# Nanobody substitutions against a thioesterase-like protein

The target was the fluoroacetyl-CoA-specific thioesterase-like domain-containing protein from Eubacteriales.

Target sequence: MENKTASKTIRVEEEQLACAMGSGSLFVLATPAVAALMEGAAAQLAQELLSSDELTTVGTQISIEHTSPTPLGAEVTAVARLVKTDGRFFYFDVSASDKKGEIAKGTHTRVSVKAVKFQDKADSKFDEV

Starting nanobody, numbered sequentially: EVQLVESGGGLVQPGGSLTLSCAASGSISSFEYVAWYRQAPGKKRELVAGITSDGTLYYMDSVKGRFTISRDNAKNSVYLQMNSLRAEDTAVYYCAATRIDSSFRRYRYWGQGTLVTVSS

Backbone model:
């Protein structure tokens, strides 16, 4: 199976800093913002692989190690690589880097769902008869 | 509602100094951080300096060593001391305070801005 990848690049904005996300007290790119970028790359790749416009994917697991800080204004690129598919499940290796190299790595799983039906189920979760 | 009022802007020669003040109507210690921003005509707004509730400081590279942010919790005020001013520091300066609630919703409160002009 040919390796498939997708990438997503951002410049770090203030809203992605730990102090601005409430996840820490420093003016550095927040770990949850790195995870969101990595998931975004994987979601983009998964969407390209789907055979029907009725389908989308939702994340079921993400695990990352964030090992290097990145300051405001720096460019960060996340890469998702498809490892395998198993039925409706897509398994990815994910990584992110800035100009000085890798800042994070991890794994991510997504599952395909019917978009409208899945949204309706979520919207009605707490309805009573 | 929190209101922020900036003061201290004006016309100054290159190499001069100004102190900007930002007075808040409520306790500034309740915000995750308070910061000064600036916007020159035709430019994007940029974060100049910030101070978090636990005292962590931020400065953009071009102002390091020239600008100092500080706060006085008793007066509910944040200050920006600007020294060695340059023409490129000319901008409208805004004070803003950011609060994150227990649901991680972000609220930001802006002042009206104060103009700083650095010109011979």
């Amino acid at each position: 199976m040919e390796n498939k990848t997708a990438s997503k690049t951002i410049r770090v904005e203030e809203e992605q800093l730990a102090c601005a996300m409430g996840s820490g007290s420093l003016f550095v790119l927040a770990t949850p913002a790195v995870a969101a970028l990595m998931e975004g790359a994987a979601a983009q790749l998964a969407q390209e692989l789907l055979s029907s416009d009725e389908l989308t994917t939702v994340g079921t697991q993400i695990s990352i190690e964030h090992t290097s800080p990145t300051p405001l204004g720096a460019e960060v690129t996340a890469v998702a690589r498809l490892v395998k598919t198993d039925g409706r499940f897509f398994y990815f290796d994910v990584s992110a880097s800035d100009k000085k190299g890798e800042i994070a790595k991890g794994t991510h799983t997504r599952v395909s769902v019917k978009a409208v039906k899945f949204q309706d189920k979520a919207d009605s979760k707490f309805d009573e008869v | 509602e929190v209101q922020l009022v900036e003061s201290g802007g004006g016309l100054v020669q290159p190499g001069g100094s100004l102190t900007l003040s930002c007075a808040a109507s409520g306790s500034i210690s309740s915000f995750e951080y308070v910061a000064w921003y600036r916007q020159a005509p035709g430019k994007k707004r940029e974060l100049v300096a910030g101070i978090t509730s636990d005292g962590t400081l931020y400065y953009m590279d071009s102002v390091k060593g020239r600008f100092t942010i500080s706060r006085d919790n008793a007066k509910n005020s944040v200050y920006l001391q600007m020294n060695s001013l340059r023409a490129e520091d000319t901008a409208v300066y805004y004070c803003a305070a950011t609060r994150i609630d227990s649901s991680f919703r972000r609220y930001r409160y802006w002042g009206q801005g104060t103009l700083v002009t650095v010109s011979s």

The structures and binding effects described here, however plausible, were computed and not measured.

## Round 1: Thr56→Leu + Arg106→Tyr

The binder's Thr56, in CDR2, rested against target Leu26 and Phe27, while Arg106, in CDR3, hydrogen-bonded to the target backbone at Glu15 and Ala20. With leucine and tyrosine in their places, the nanobody was predicted to bind far worse, and the starting design remained the template. No reliable complex emerged. Losing the backbone bonds may have mattered, but either substitution could have been responsible.

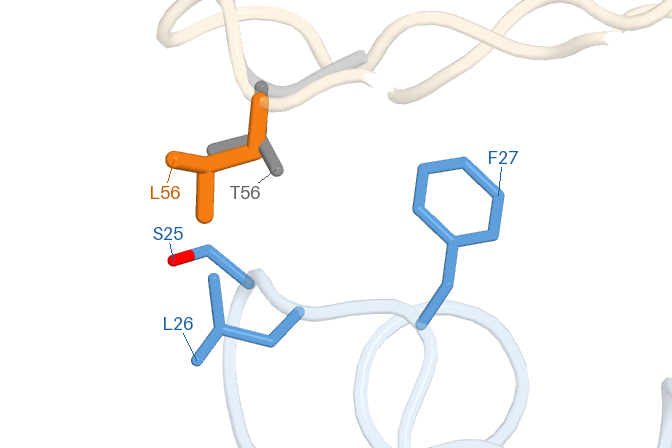
Thr56→Leu overlaid on the earlier pose, with the old side chain gray, the new one orange, and target Ser25, Leu26 and Phe27 blue. Throughout, dashed lines are the polar contacts of just the one model drawn; the text counts only contacts that most of the models share.

## Round 2: Asp54→Glu

Asp54 in CDR2, which hydrogen-bonded to target Ser25, was lengthened to glutamate. This variant was predicted to bind better and became the template. Glu54 kept the bond and also packed against Ser25, so the extra methylene probably let the same acidic group reach this target loop more comfortably.

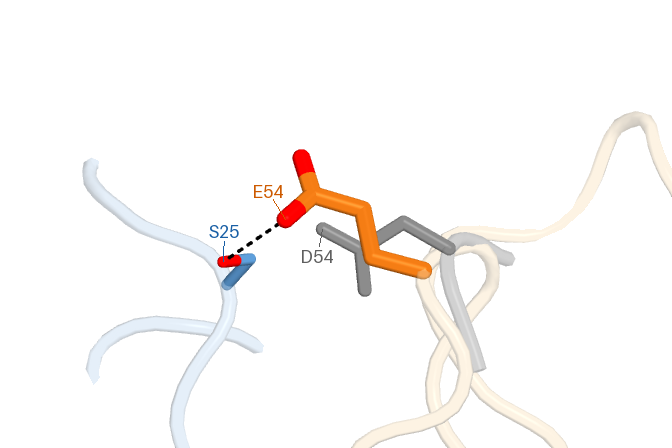
Asp54→Glu beside target Ser25.

## Round 3: Glu32→Asn + Ile100→Val

Glu32 in CDR1 only grazed target Cys19, and Ile100 in CDR3 lay against target Gly22. Asparagine and valine together gave better predicted binding, and both were carried forward. Val100 packed against target Met21 as well as Gly22, Asn32 stayed peripheral, and the binder's Arg106 lost its bond to the Glu15 backbone. The smaller valine may have fitted the end of the target helix more closely, although removing the charge at position 32 could also have helped.

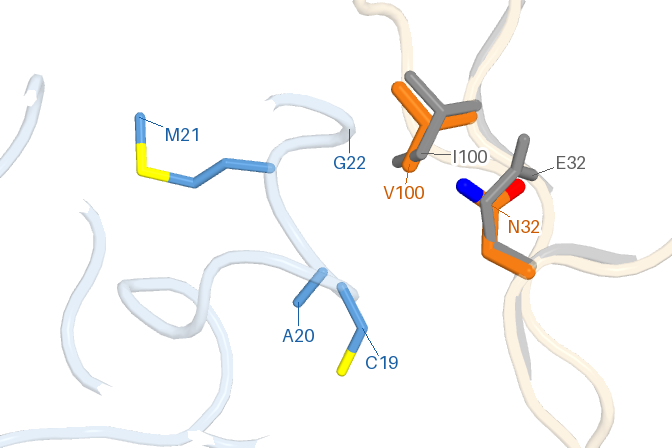
Ile100→Val and Glu32→Asn with target Cys19, Ala20, Met21 and Gly22.

## Round 4: Val100→Leu

Leucine replaced the binder's Val100, which sat on target Met21 and Gly22. The design was predicted to bind worse, so valine stayed. Leu100 only skimmed the target from Cys19 to Gly22, though the binder's Phe104 gained contact with Gly22. Leucine branches farther from the backbone than valine, which may have suited this surface less well.

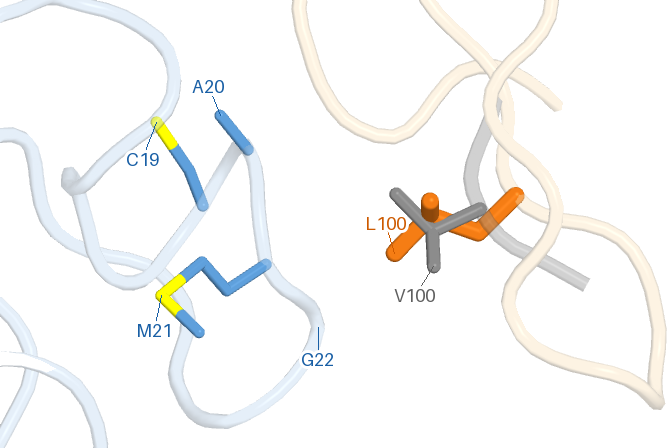
Val100→Leu against target Cys19 through Gly22.

## Round 5: Leu57→Arg + Phe104→Arg + Arg106→Gly

The binder's Leu57 brushed target Phe27, and its Phe104 brushed Met21 and Gly22. Arg106 leaned on target Glu15 and bonded to the Ala20 backbone. Predicted binding was much worse with all three replaced, and the template was kept. The variant could not be placed reliably. Glycine has no side chain to make the Ala20 bond, but the new arginines may have contributed too.

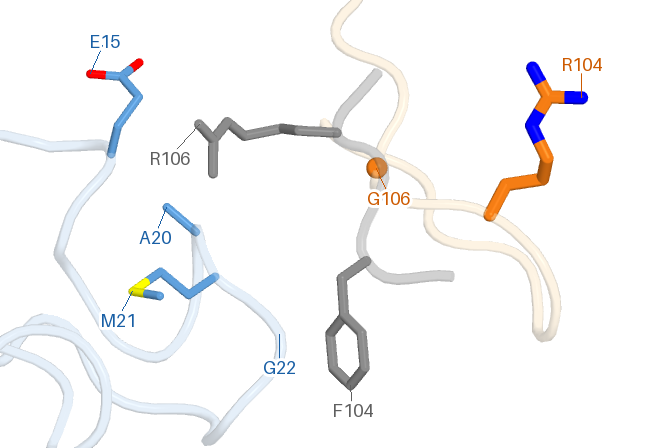
Arg106→Gly and Phe104→Arg overlaid on the earlier pose, near target Glu15, Ala20, Met21 and Gly22.

## Round 6: Thr52→Val + Arg106→Ser

Thr52 in CDR2 packed against target Phe27, while Arg106 engaged target Glu15 and Ala20. The valine and serine variant was predicted to bind far worse and was dropped. Its binding geometry was uncertain. Valine keeps threonine's shape without the hydroxyl, and serine may have been too short to reach Ala20, so either loss was a plausible cause.

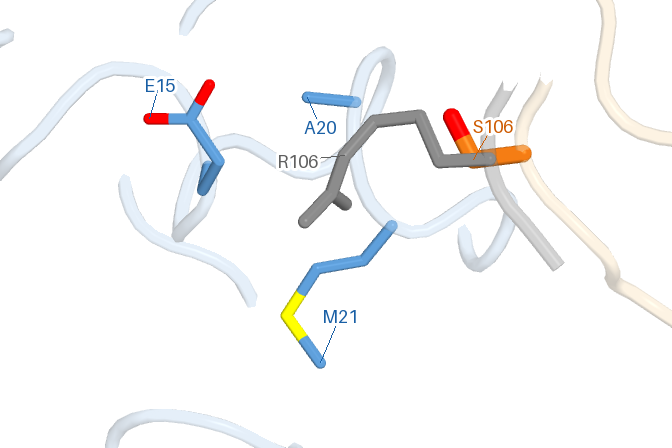
Arg106→Ser overlaid on the earlier pose, with target Glu15, Ala20 and Met21.

## Round 7: Val100→Trp

The binder's Val100, in contact with target Met21 and Gly22, became tryptophan. Predicted binding was far worse, and valine was retained. Trp100 packed against target Ala20, Met21 and Gly22 and hydrogen-bonded to the Ala20 backbone, while the binder's Arg106 lost its own bond there. The bulky indole seemed to have gained its contacts by displacing a more useful one.

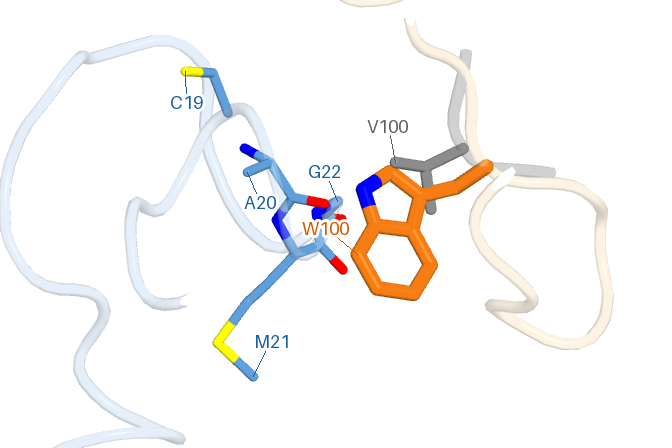
Val100→Trp against target Cys19 through Gly22.

## Round 8: Thr56→Ser + Arg106→Met

In the template, Thr56 rested on target Leu26, and Arg106 contacted target Glu15 and bonded to Ala20. The serine and methionine pair was predicted to bind worse and was not kept. Ser56 made only glancing contact with target Ser25 through Phe27, as did Met106 with Ala20. Losing threonine's methyl group, arginine's hydrogen-bond donors, or both probably loosened the fit.

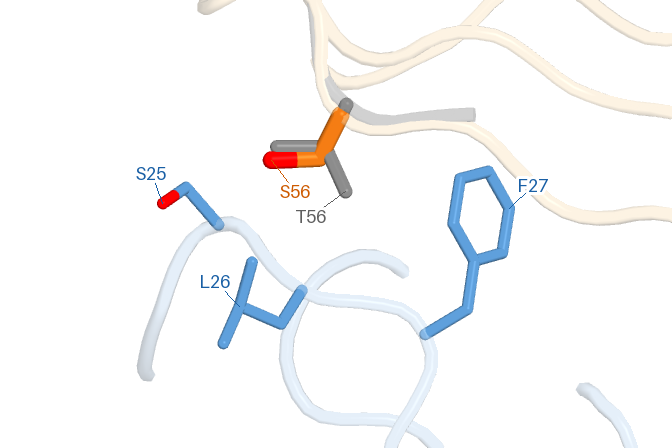
Thr56→Ser beside target Ser25, Leu26 and Phe27.

## Round 9: Ile51→Gln + Arg106→Val

Glutamine replaced Ile51, a CDR2 residue that scarcely reached target Phe27, and valine replaced Arg106, the partner of target Glu15 and Ala20. The result was predicted to bind much worse, leaving the template unchanged. No dependable pose was found. Valine's side chain cannot hydrogen-bond, and because position 51 usually faces a nanobody's core, glutamine may also have disturbed CDR2.

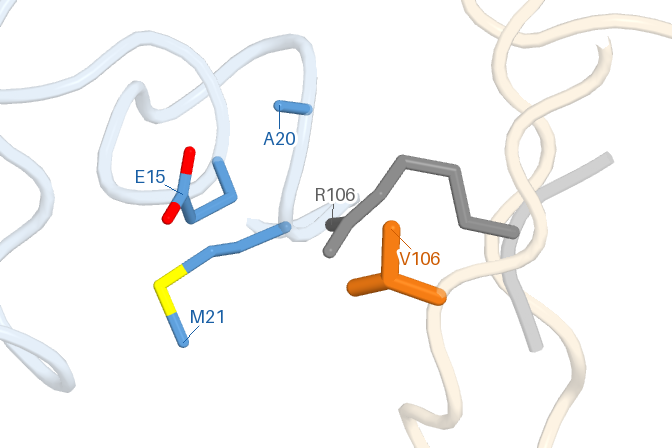
Arg106→Val near target Glu15, Ala20 and Met21.

## Round 10: Asn32→Ser + Tyr33→Ala

In CDR1, Asn32 lightly touched target Cys19 and Gly22, whereas Tyr33 hydrogen-bonded to target Glu14 and packed against Glu14, Cys19, Ala20 and Phe27. Shrinking both gave far worse predicted binding, and neither change was adopted. The model offered no convincing complex. Removal of the well-connected tyrosine was the likelier cause, though it was not isolated here.

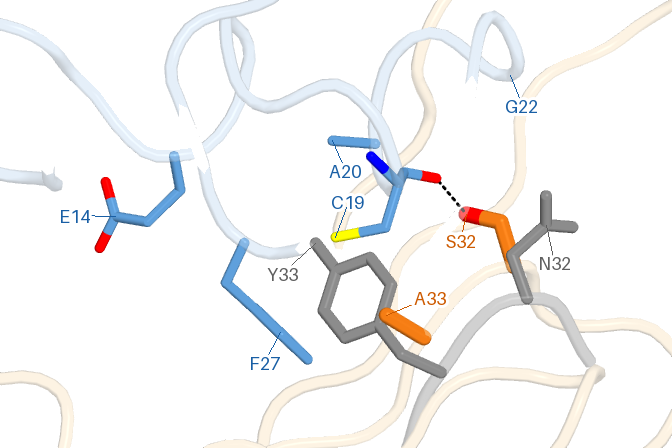
Tyr33→Ala and Asn32→Ser with target Glu14, Cys19, Ala20, Gly22 and Phe27.

## Round 11: Ser30→Gly + Arg106→Asn + Arg108→Lys

Ser30 in CDR1 had no lasting target contact. In CDR3, Arg106 engaged target Glu15 and Ala20, and Arg108 formed a salt bridge with target Glu14. The triple variant was predicted to bind about as well as the template, which stayed in place. Gly30 remained out of steady contact, Asn106 kept the Ala20 backbone bond, and Lys108 kept the salt bridge. Preserving these polar interactions apparently mattered more than keeping arginine itself.

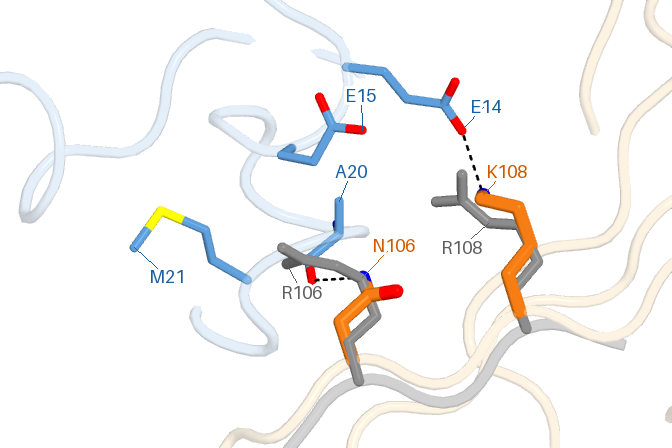
Arg106→Asn and Arg108→Lys with target Glu14, Glu15, Ala20 and Met21.

## Round 12: Tyr33→Arg

Arginine took the place of the binder's Tyr33, which bonded to target Glu14 and nestled among Cys19, Ala20 and Phe27. This design was predicted to bind far worse and was discarded. It had no well-defined pose. Although arginine could in principle pair with Glu14, charge probably could not replace the packing of an aromatic ring.

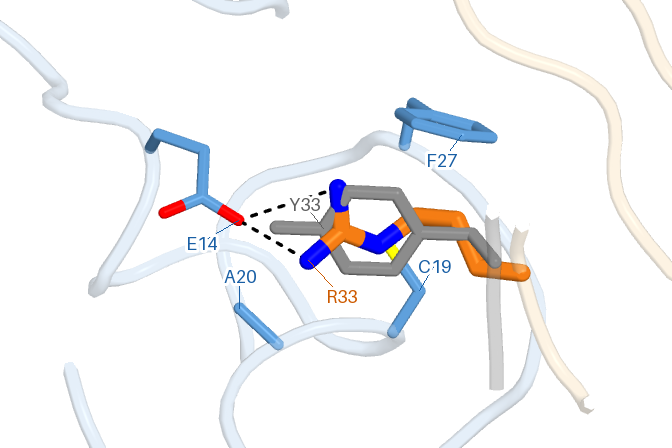
Tyr33→Arg among target Glu14, Cys19, Ala20 and Phe27.

## Round 13: Thr52→Leu

The binder's Thr52, lying against target Phe27, was changed to leucine. Much worse binding was predicted, so threonine stayed. No trustworthy arrangement emerged to show why. A larger, purely nonpolar side chain may have been a poor match for the nearby loop backbone, despite the neighboring aromatic ring.

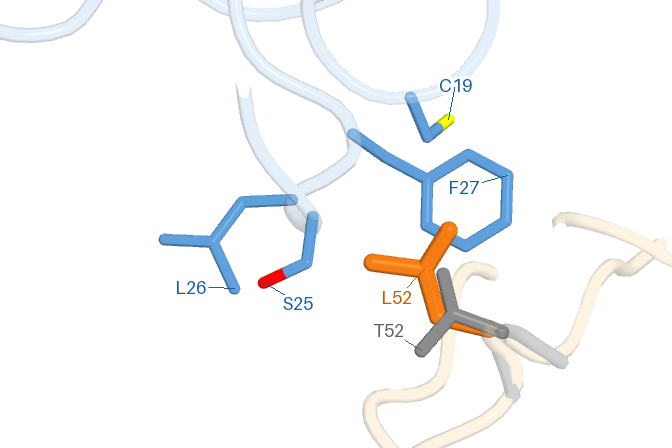
Thr52→Leu overlaid on the earlier pose, near target Cys19, Ser25, Leu26 and Phe27.

## Round 14: Tyr58→Ile

Tyr58 in CDR2 spanned target Phe27 and Leu72. With isoleucine there, the nanobody was predicted to bind far worse, and tyrosine was kept. The variant's placement was unresolved. A shorter, branched side chain probably could not cover these two hydrophobic residues as the flat ring had.

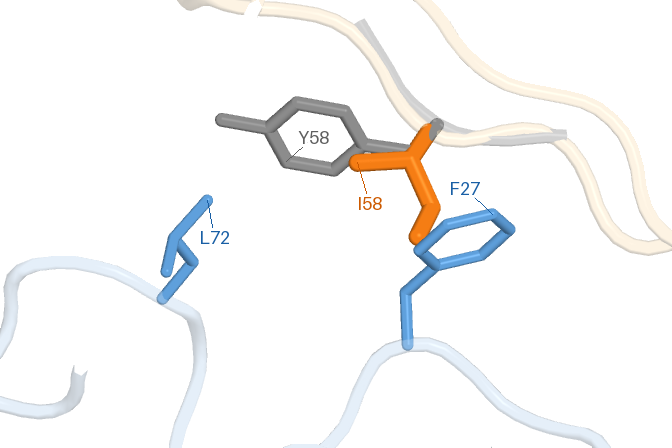
Tyr58→Ile overlaid on the earlier pose, beside target Phe27 and Leu72.

## Round 15: Thr52→Asn + Ser102→Asp + Arg108→Lys

On the binder, Thr52 touched target Phe27, Ser102 in CDR3 had no consistent partner, and Arg108 paired with target Glu14. The combination was predicted to bind better, and all three substitutions entered the template. Asn52 kept the Phe27 contact and added a hydrogen bond to the target's Ser25 backbone. Asp102 made no steady contact, and Lys108 preserved the salt bridge. The new bond was the most visible explanation, but Asn52 was never tested alone.

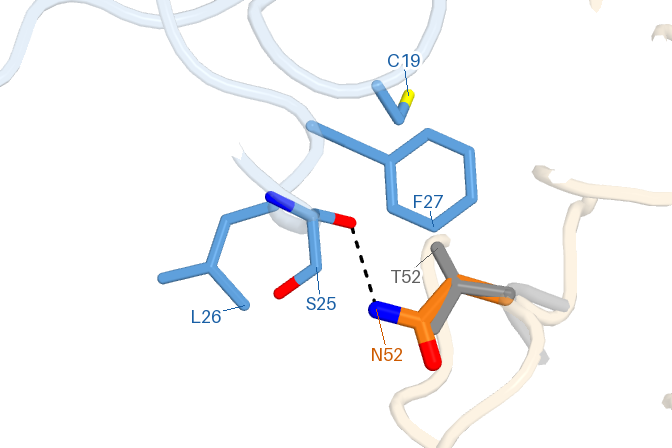
Thr52→Asn with target Cys19, Ser25, Leu26 and Phe27.

## Round 16: Ile51→Leu + Glu54→His + Tyr58→Leu

Within CDR2, Ile51 grazed target Phe27, Glu54 bonded to target Ser25, and Tyr58 covered target Phe27 and Leu72. Replacing all three made predicted binding far worse, so the template stood. Both leucines kept their predecessors' partners, but His54 merely brushed Ser25, and the binder's framework Leu47 lost contact with Leu72. The missing hydrogen bond and poorer hydrophobic coverage could each have contributed.

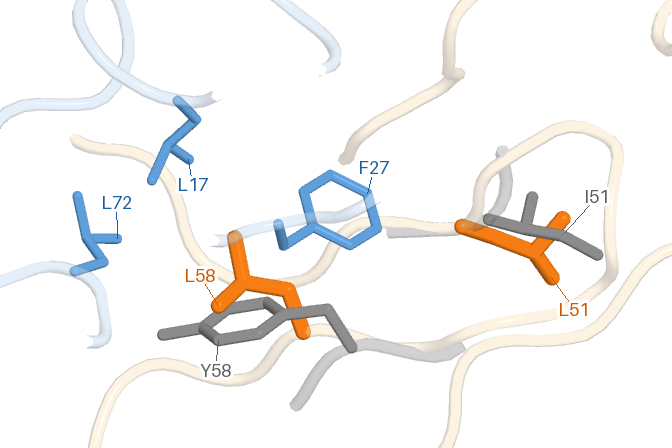
Tyr58→Leu and Ile51→Leu with target Leu17, Phe27 and Leu72.

## Round 17: Asn52→Met

Methionine replaced the binder's Asn52, which bonded to the target's Ser25 backbone and touched Phe27. The variant was predicted to bind much worse and was set aside. Met52 packed along target Ser25, Leu26 and Phe27, and the binder's Leu47 gained contact with Phe27, but positions 52 and 54 both lost their bonds to Ser25. Added nonpolar contact apparently did not make up for them.

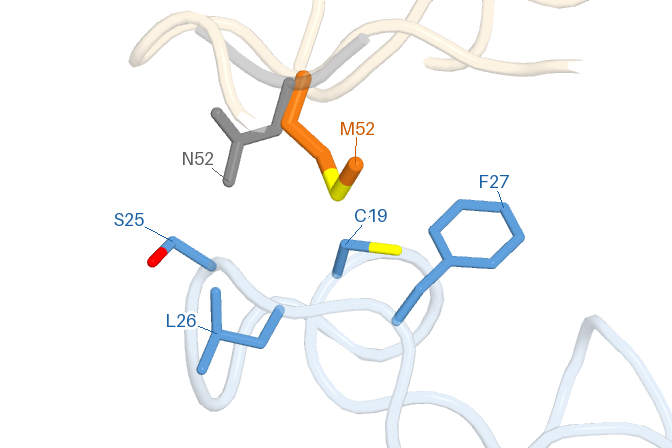
Asn52→Met near target Cys19, Ser25, Leu26 and Phe27.

## Round 18: Ile28→Leu + Arg106→Leu

Ile28 in CDR1 had no stable target contact, while Arg106 in this template rested on target Glu15 and bonded to the backbone at Glu15 and Ala20. Leucine at both sites gave far worse predicted binding, and neither was kept. Leu28 still lacked a steady partner, and Leu106 only packed against Ala20, making the lost backbone bonds the likelier cause.

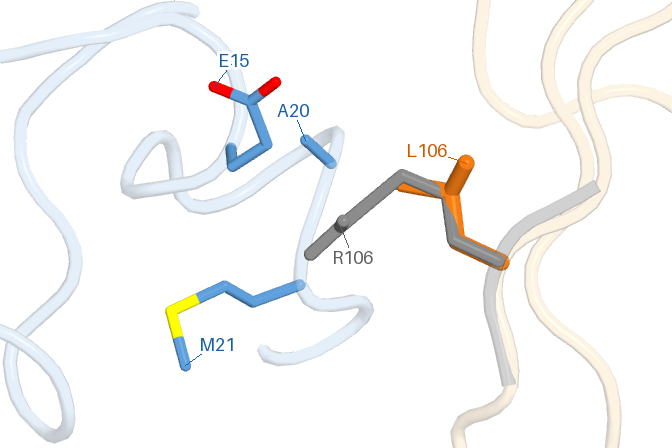
Arg106→Leu beside target Glu15, Ala20 and Met21.

## Glu32→Asn + Thr52→Asn + Asp54→Glu + Ile100→Val + Ser102→Asp + Arg108→Lys

The best design was the template from round 15, which also carried the substitutions of rounds 2 and 3. It was predicted to bind far better than the starting nanobody, with moderate confidence in the modelled interface.

Final sequence: EVQLVESGGGLVQPGGSLTLSCAASGSISSFNYVAWYRQAPGKKRELVAGINSEGTLYYMDSVKGRFTISRDNAKNSVYLQMNSLRAEDTAVYYCAATRVDDSFRRYKYWGQGTLVTVSS

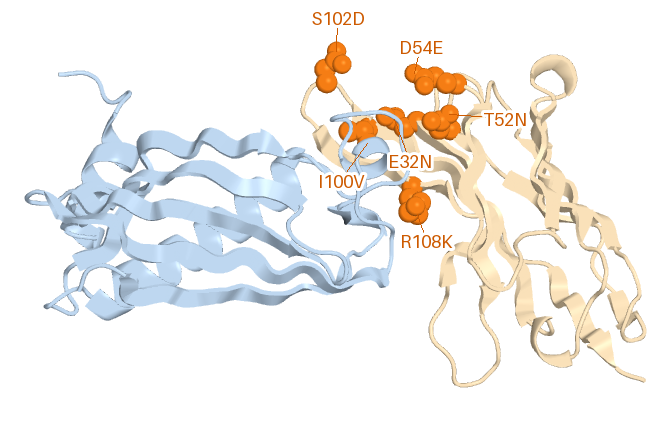
The final complex, with the target pale blue, the binder pale orange and the side chains that differ from the start as orange spheres.

## What the predictions favored

Around target Glu14, the favored binder had hydrogen bonds from Tyr33 and framework Tyr37, packing from Leu47, and a salt bridge from lysine or arginine at 108. Its Tyr33 and Tyr58 set aromatic rings against target Phe27, with Tyr58 also covering Leu72, while its Thr56 rested on target Leu26. Tyr37 and Leu47 were never varied.

At target Ser25, the predictions favored polar partners: glutamate at binder position 54 and probably asparagine at 52. Near target Ala20 through Gly22, they favored a compact valine at 100 and a donor at 106 able to reach the Ala20 backbone, either arginine or, in one combination, asparagine.

The predictions argued against replacing Tyr33 or Tyr58, putting leucine or tryptophan at 100, and using nonpolar side chains at 52. Nonpolar residues at 106 also fared poorly, though always alongside other substitutions. Extra packing was not rewarded where it cost an existing hydrogen bond.